The target is a DUF5659 domain-containing protein from Hymenobacter sp. PAMC 26628, and the sequence used may represent a single domain of it. Its binding site lies mainly on β-strands, where aromatic and aliphatic side chains sit among charged ones, and extends into adjoining loops.

Target sequence: MGFTQSATALEAATIFSSFNINNILVQYTDDDSVMFEFLQAGTYFLLEVFGDGDIAYLRRQGREEPVAYDIRREDLYTTIESMYAAIVGSNVQQ

Starting design, a 77-residue minibinder: LPPGSLAAQNPLIALAHATYVIVRDLRKKGLEKHAEEFLAFVEEQKAKTDLDSYEASKRLYEIVMEKVEALKKIIAQ

Modelled complex:
């Protein structure tokens, strides 16, 4: 139970550290979840690993309405990679 | 939401997070009708709210959180 929660959250933390994402905040909630959040170039990103192993992704680009949806554990690496790619892409300016 | 989180500082982000969480909990209990009614309620309230106003968005969040607390009681049964 708690063992599985720690494994998924640890995997997420490991993937985040493998990318050079500065200013990531790690927060622990009263609902036994771990939140990984950061704000870059006007876009807010949140990845949350819940106590039962569920994973949520939330994003708010600029002043647009936030979007949130489930992701599968098998998509964890790809999801975090896409967050990093969005940061790198937003830095490509003339 | 933890008080130090970035999400806690923005009512629209906090709203989206709270909405996601309660809908997830309702669906895990098989309460799809409650989830759909709640989502419709949130959209109705958003349509009446100036989402660019911090105070209006904060009030919207508080209204929605009252409904969330009521739904948590149903889930606990």
């Amino acid at each position: 139970m708690g063992f599985t929660q720690s494994a998924t959250a640890l995997e997420a933390a490991t993937i985040f550290s493998s990318f050079n994402i500065n200013n990531i905040l790690v927060q622990y909630t009263d609902d036994d979840s771990v939140m990984f959040e950061f704000l870059q170039a006007g876009t807010y990103f949140l990845l949350e690993v819940f106590g039962d192993g569920d994973i949520a992704y939330l994003r708010r680009q600029g002043r647009e309405e936030p979007v949130a949806y489930d992701i599968r554990r098998e998509d964890l690496y790809t999801t975090i990679e896409s967050m990093y790619a969005a940061i790198v892409g937003s830095n490509v300016q003339q | 939401l933890p008080p130090g989180s970035l999400a806690a500082q923005n009512p629209l982000i906090a709203l989206a997070h709270a909405t996601y969480v309660i809908v997830r909990d309702l669906r895990k209990k098989g309460l799809e009708k409650h989830a759909e009614e709640f989502l419709a309620f949130v959209e109705e309230q958003k349509a009446k709210t100036d989402l660019d106003s911090y105070e209006a968005s904060k009030r919207l969040y508080e209204i929605v959180m009252e409904k969330v607390e009521a739904l948590k009681k149903i889930i606990a049964q």

All structures and binding outcomes here are computed predictions, not measurements.

The binder's N-terminal loop initially lies against target Gln27, Met35 and Glu37. Its first helix runs from target Tyr44 and Arg60 to target Phe50, Asp52 and Asp54. Each candidate carries substitutions in the binder and is compared with the incumbent, the best design so far.

## Candidate 1

Leu12→Glu and Tyr20→Phe have no real predicted consequence for complex formation. Glu12 trades packing on target Pro66 for salt bridges with target Arg60 and Arg63. Phe20, lacking a hydroxyl, loses the hydrogen bond to target Asp70. It also leaves target Phe50 but still packs on target Ala56, Ala68 and Tyr69. Either both changes are tolerated or one offsets the other. The starting design remains the incumbent.

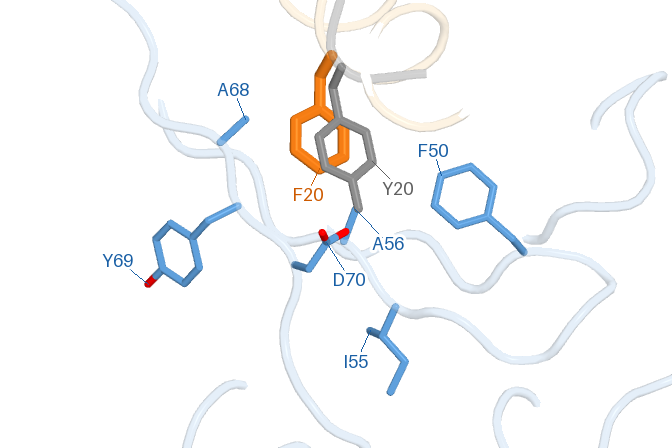
Tyr20→Phe, with the old side chain in gray, the new one in orange, and target residues including Phe50, Tyr69 and Asp70 in blue. Each close-up shows one of several predicted models, with close polar atoms joined by dashes; the discussion ignores those that don't recur across predictions.

## Candidate 2

With Ser5→Pro and Ile13→Phe, the predicted interaction suffers. Pro5 adds packing on target Leu25, and Phe13 reaches target Leu39 and Pro66 while keeping target Tyr44 and Arg60. However, binder Pro2 loses target Gln27 and Thr29. A rigid proline or a bulky ring may shift the N-terminal loop, so more local packing need not improve the whole interface.

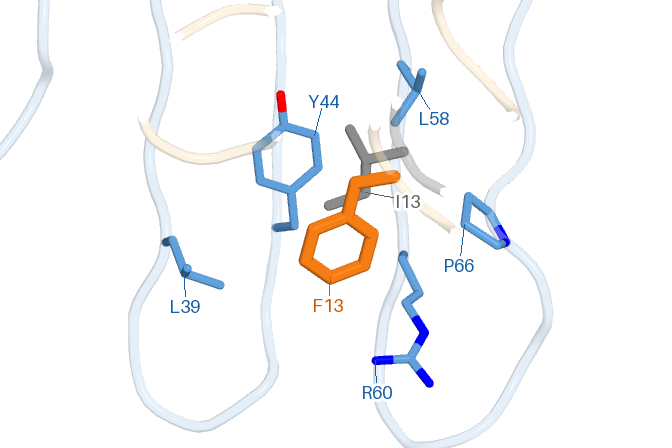
Ile13→Phe beside target Leu39, Tyr44, Arg60 and Pro66.

## Candidate 3

For Gly4→Asn and Glu43→Asn, the predicted binding outlook is neutral. Position 4 only grazes target Gln27 with either residue, and position 43, in the second helix, makes no lasting contact.

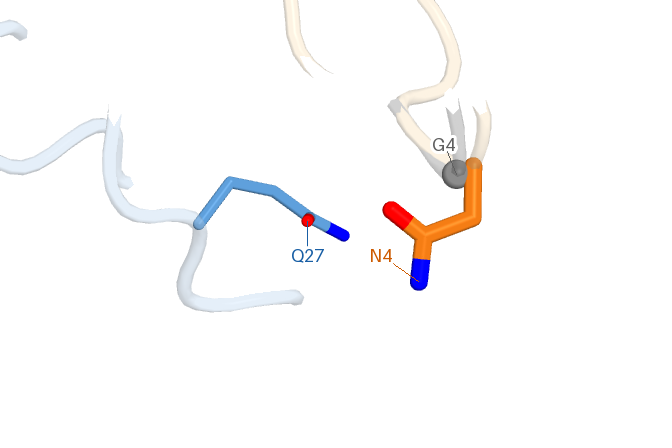
Gly4→Asn near target Gln27.

## Candidate 4

The expected outcome of Ala7→Gln and Leu12→Lys is no real change in binding. Gln7 keeps the backbone hydrogen bond to target Glu37 and adds a hydrogen bond to target Tyr44. Lys12 packs on target Arg60, bringing like charges together. Since both charges have now appeared at position 12 without a net penalty, it seems permissive.

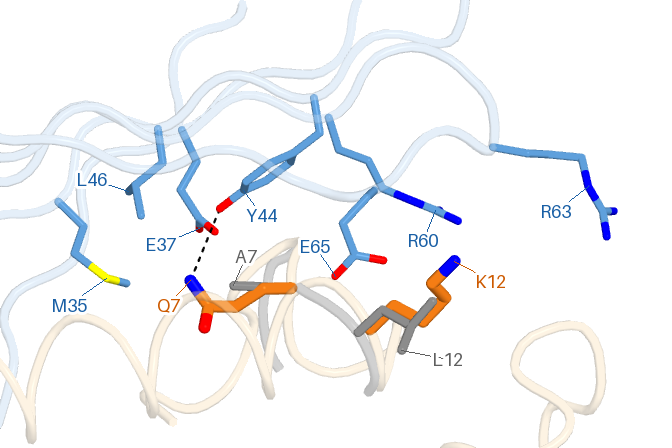
Ala7→Gln and Leu12→Lys with target Glu37, Tyr44 and Arg60.

## Candidate 5

The candidate bearing Pro2→Gln, Lys28→Glu and Leu51→Ile is predicted to bind less well than the incumbent. Lys28 forms salt bridges with target Asp52 and Asp54, whereas Glu28 confronts them with another negative charge. Gln2 keeps target Thr29 but gives up target Gln27 and Met35, and position 51 loses only a marginal contact. Repulsion is a plausible cause, though the lost packing may contribute.

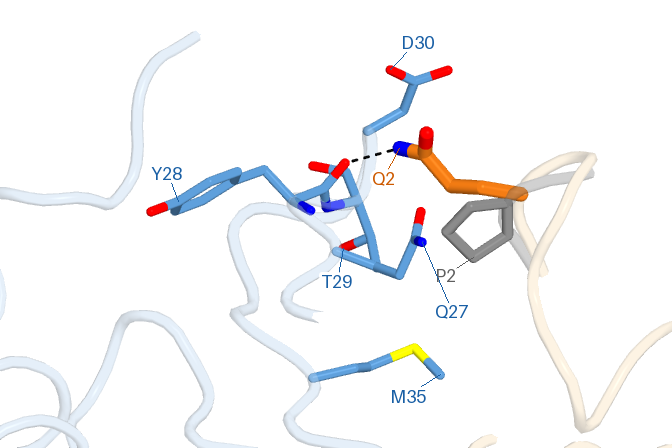
Pro2→Gln with target Gln27, Thr29 and Met35.

## Candidate 6

Ser5→Tyr, Tyr20→Trp and Lys28→Tyr bring a large predicted loss in complex formation. No reliable binding arrangement emerges, so the new contacts are unknown. Tryptophan may be too large for the site of Tyr20, and Tyr28 cannot form salt bridges with the target aspartates, but neither effect is isolated.

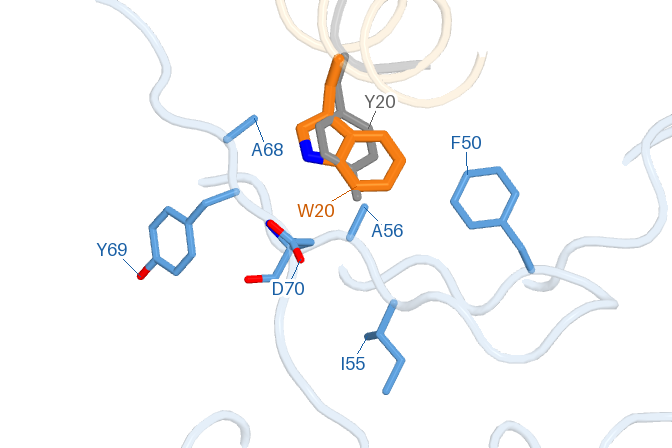
Tyr20→Trp with target Phe50, Ala56, Ala68, Tyr69 and Asp70.

## Candidate 7

With Pro2→Thr, His17→Ile and Asp52→Asn, the modelled interaction suffers severely. The complex again cannot be placed with confidence. Isoleucine cannot replace the hydrogen bond from His17 to target Glu48, and neutralizing binder Asp52 removes its salt bridge with target Arg63. The proline that packs on target Gln27, Thr29 and Met35 is also gone, so several causes are possible.

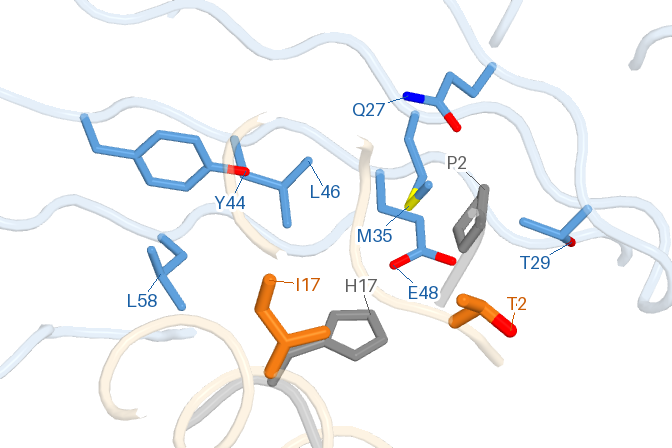
His17→Ile and Pro2→Thr with target Gln27, Thr29, Met35 and Glu48.

## Candidate 8

For Ala16→Val, Leu51→Lys and Asp52→Glu, the computed outlook for binding is unchanged. Val16 keeps target Pro66 and adds target Leu58, while Lys51 makes no steady contact. Binder Glu52 preserves the salt bridge with target Arg63 and adds a backbone hydrogen bond to it. These modest extensions fit without evident benefit.

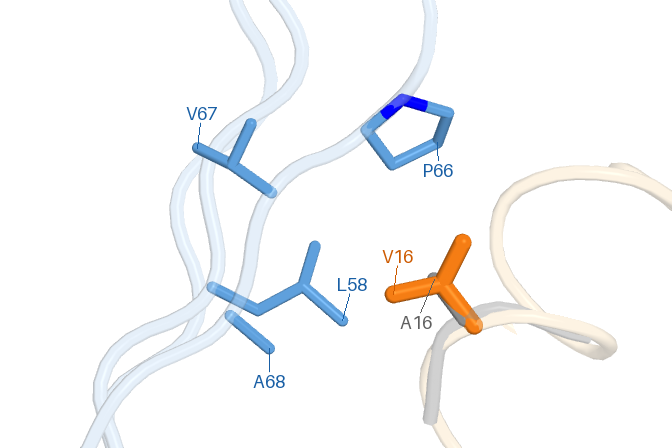
Ala16→Val beside target Leu58 and Pro66.

## Candidate 9

The outcome of Ala7→Met and Asn10→Asp is a predicted gain in binding. Met7 gives up the backbone hydrogen bond to target Glu37 but packs its flexible, nonpolar side chain on target Met35 and Tyr44. Asn10 scarcely reaches target Arg60, whereas the similarly sized Asp10 forms a salt bridge with it. Binder Leu12 now packs on that arginine too.

The added packing and charge pairing probably outweigh a few contacts lost elsewhere, although their shares cannot be separated. This candidate becomes the incumbent, and both substitutions are carried forward.

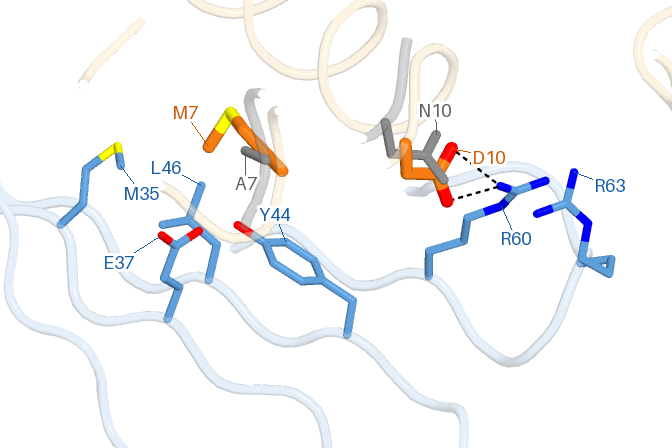
Ala7→Met and Asn10→Asp with target Met35, Glu37, Tyr44 and Arg60.

## Candidate 10

The Arg24→Gln, Lys46→Arg and Leu51→Met variant is expected to bind more weakly than the incumbent. Arg24 both packs on target Phe50 and forms salt bridges with target Asp52 and Asp54. The shorter, neutral Gln24 offers only a hydrogen bond to target Asp70. Arg46 preserves the salt bridge with target Glu65 and position 51 stays clear of the target, making position 24 the likeliest cause.

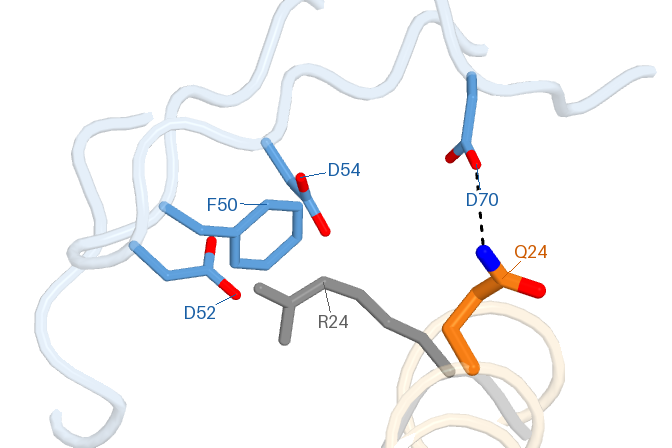
Arg24→Gln with target Phe50, Asp52, Asp54 and Asp70.

## Candidate 11

Pro2→Tyr, His17→Leu and Tyr20→Val carry a heavy predicted cost for complex formation. Tyr2 makes no stable contact. Leu17 packs on target Leu46 and Leu58 but forfeits the hydrogen bond to target Glu48. Val20 retains target Ala68 and Tyr69 while losing target Phe50, Ala56 and Asp70. Binder Leu6 and Met7 also shed contacts. The new hydrophobic packing apparently cannot repay these combined losses.

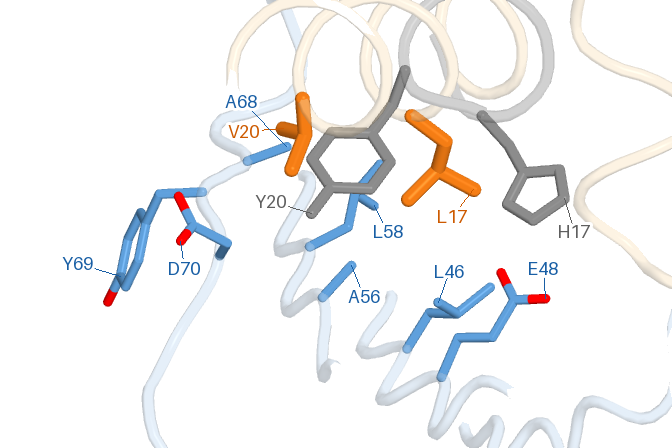
Tyr20→Val and His17→Leu with target Leu46, Glu48, Leu58, Ala68 and Tyr69.

## Candidate 12

With Gly4→Glu and Arg24→Gln, the predicted interaction suffers greatly. No dependable model of the complex results. This second setback involving Gln24 strengthens the case for arginine. The drop exceeds that of candidate 10, so Glu4 may add a penalty, but no contacts are available to explain it.

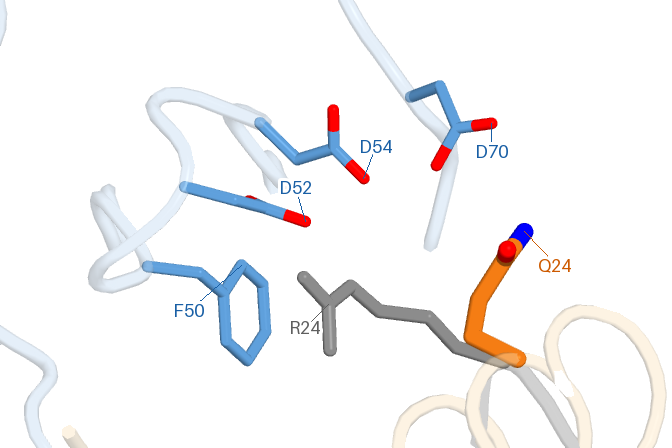
Arg24→Gln laid onto the earlier design's pose, with target Phe50, Asp52, Asp54 and Asp70.

## Candidate 13

For Leu6→Pro, Leu12→Ile and Lys46→Arg, the predicted binding outlook is neutral. Pro6 loses the backbone hydrogen bond to target Glu37, along with packing there and on target Phe38. It keeps target Tyr44 and gains target Leu39, while binder Ser5 picks up a hydrogen bond to target Glu37, perhaps compensating. Ile12 packs on target Arg60 and Pro66. Arg46 again pairs with target Glu65, suggesting that either basic residue serves.

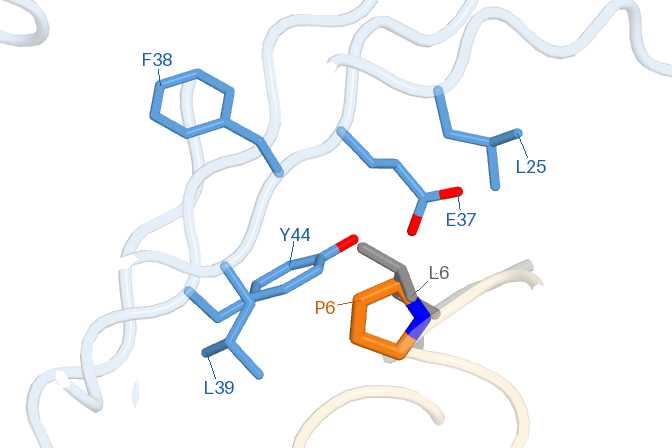
Leu6→Pro with target Glu37, Phe38, Leu39 and Tyr44.

## Candidate 14

The computed outcome of Ile13→Tyr and Arg24→Tyr is a large loss of binding. The partners adopt no trustworthy arrangement. Tyr24 lacks the charge that complements target Asp52 and Asp54, and Tyr13 may crowd target Tyr44 and Arg60. Both inferences agree with earlier candidates at these positions.

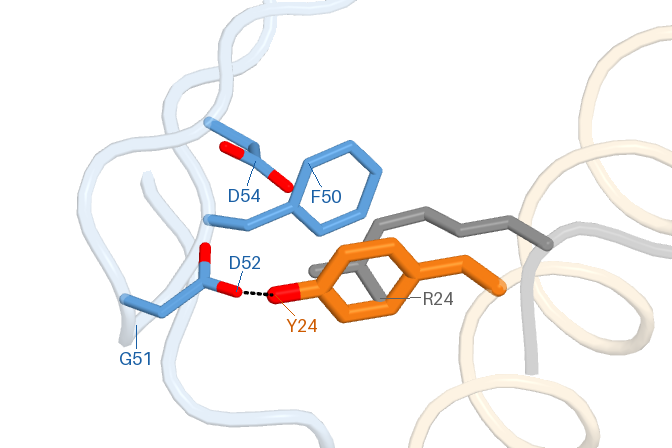
Arg24→Tyr with target Phe50, Asp52 and Asp54.

## Candidate 15

The Pro3→Phe, Ser5→Asp and Lys28→His variant is predicted to bind about as well as the incumbent. Phe3 gains packing on target Leu25, Asp5 sits near the like charge of target Glu37, and binder Pro2 loses its packing. His28 replaces the salt bridges with a hydrogen bond to target Asp54. A full positive charge at position 28 therefore seems dispensable, and the contacts of Pro2 are not always required.

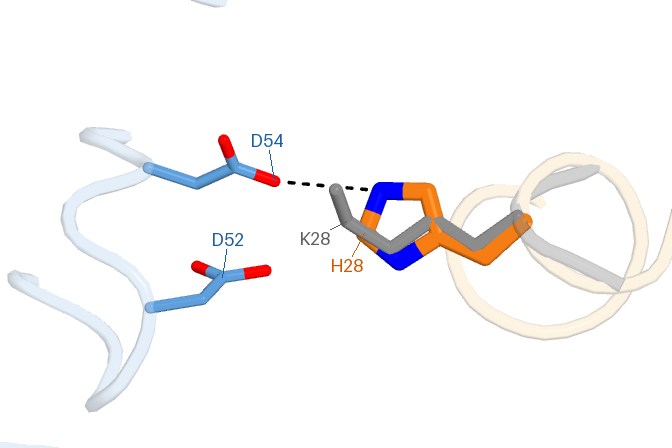
Lys28→His beside target Asp52 and Asp54.

## Candidate 16

Pro3→Ala and Leu6→Glu make no appreciable difference to predicted complex formation. Ala3 drops a glancing contact with target Gln27. Glu6 keeps target Tyr44 but loses target Phe38 and its contacts with target Glu37. The contacts do not explain why this costs so little, although the tolerance echoes that of Pro6.

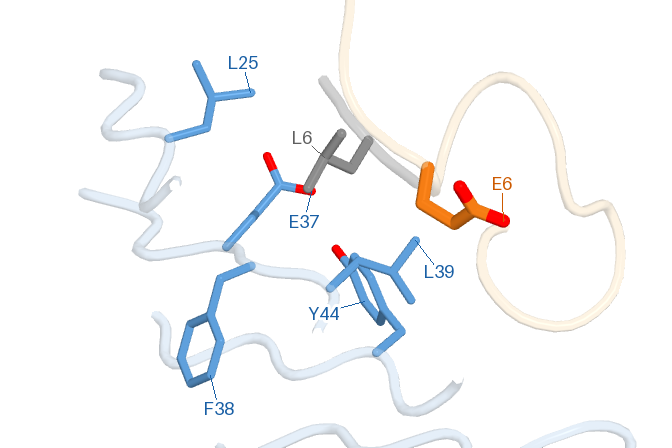
Leu6→Glu with target Glu37, Phe38 and Tyr44.

## Candidate 17

With Pro3→Ser, Asp10→Gln and Ile13→Met, the modelled interaction suffers. Neutral Gln10 loses the salt bridge with target Arg60. Met13 also leaves that arginine, keeping target Tyr44 and reaching target Leu58, Arg59 and Pro66. Ser3 makes no lasting contact, and binder Pro2 disengages. Together with candidate 9, this suggests that engaging target Arg60 matters.

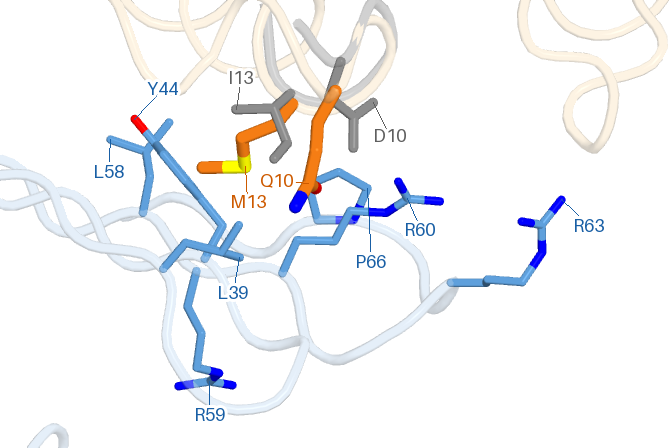
Ile13→Met and Asp10→Gln with target Tyr44, Leu58, Arg60 and Pro66.

## Candidate 18

For Ser5→His, Leu6→Tyr and Ile13→Glu, the predicted binding outlook is negative. His5 forms hydrogen bonds with target Gln27 and Glu37. Tyr6 bonds to the backbone of target Asn23 but loses target Tyr44 and the backbone hydrogen bond to target Glu37. Glu13 keeps its packing and adds a salt bridge with target Arg60, while binder Pro2 detaches.

The many new polar contacts do not account for the decline. Possibly it is costly to bury a carboxylate in place of isoleucine, or the larger residues displace the loop.

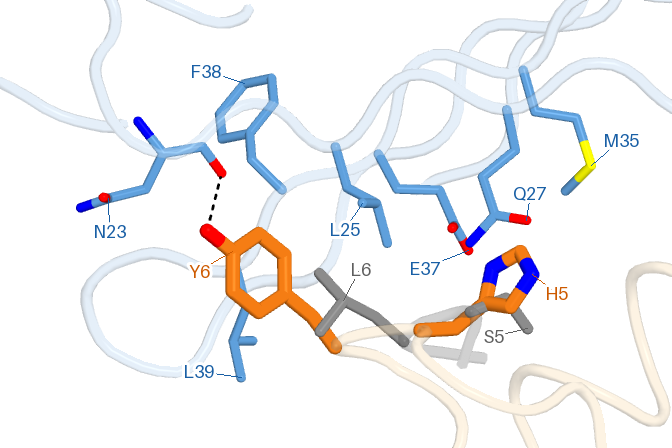
Leu6→Tyr and Ser5→His with target Asn23, Leu25, Gln27 and Glu37.

## Candidate 19

The outcome of Leu1→Asn, Gly4→Asn and Glu32→Leu is a gain in predicted binding. Positions 1 and 32 have no steady target contact before or after, and Asn4 merely brushes target Leu25, Gln27 and Glu37. Binder Ser5 gains a hydrogen bond to target Glu37, while Met7 loses target Tyr44.

These contacts offer little explanation, since the Ser5 bond also appears in candidates 11 and 13, and Asn4 brings no gain in candidate 3. An indirect effect on the loop or helices is possible. This candidate becomes the incumbent.

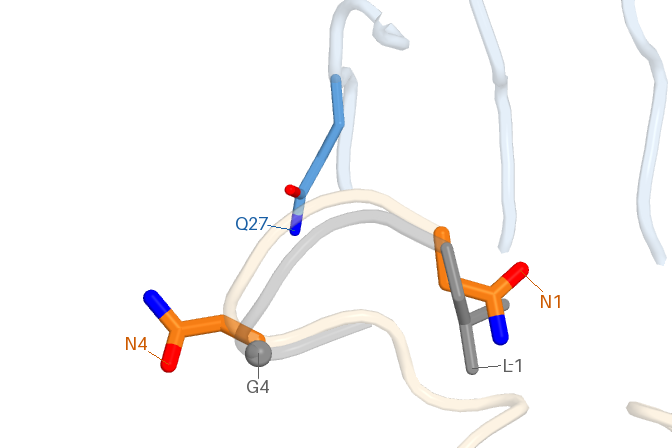
Gly4→Asn and Leu1→Asn, shown with target Gln27.

## The resulting design

Candidate 19 is the best design overall, carrying Leu1→Asn, Gly4→Asn, Ala7→Met, Asn10→Asp and Glu32→Leu. Its interface is modelled with confidence, and it is predicted to bind far better than the starting design.

Final sequence: NPPNSLMAQDPLIALAHATYVIVRDLRKKGLLKHAEEFLAFVEEQKAKTDLDSYEASKRLYEIVMEKVEALKKIIAQ

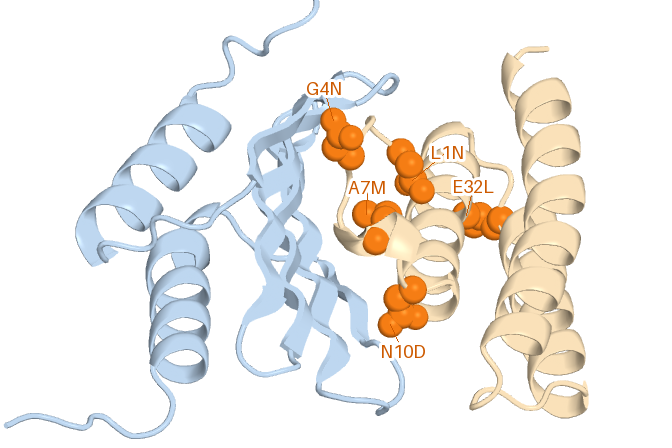
The whole final complex, with the target in pale blue, the binder in pale orange, and side chains that differ from the start as orange spheres.

## What the target wants from a binder

The predictions favor an interface carried by the binder's first helix, although every candidate combines substitutions and individual preferences remain inferences. The clearest preference is for Arg24, whose long, positive side chain lies on target Phe50 and pairs with target Asp52 and Asp54. Position 20 suits tyrosine or phenylalanine against target Ala56, Ala68 and Tyr69. Position 17 appears to need a hydrogen-bonding partner for target Glu48, as histidine provides. Isoleucine remains the preferred residue at position 13, against target Tyr44 and Arg60.

Around this core, the predictions favor Asp10 opposite target Arg60, together with Met7 on target Met35. Lysine or histidine serves at position 28, lysine or arginine at 46, and an acidic residue at binder position 52. Pro2 is worth keeping, since every candidate replacing it fares worse, whereas positions 3, 6 and 12 accept varied side chains.

The changes to avoid are removing the charge at 24, placing an acid or tyrosine at 28, making 17 aliphatic, putting a ring at 13, and moving to tryptophan or valine at 20. Additional contacts alone do not ensure better predicted binding, particularly when they displace the polar pairings already in place.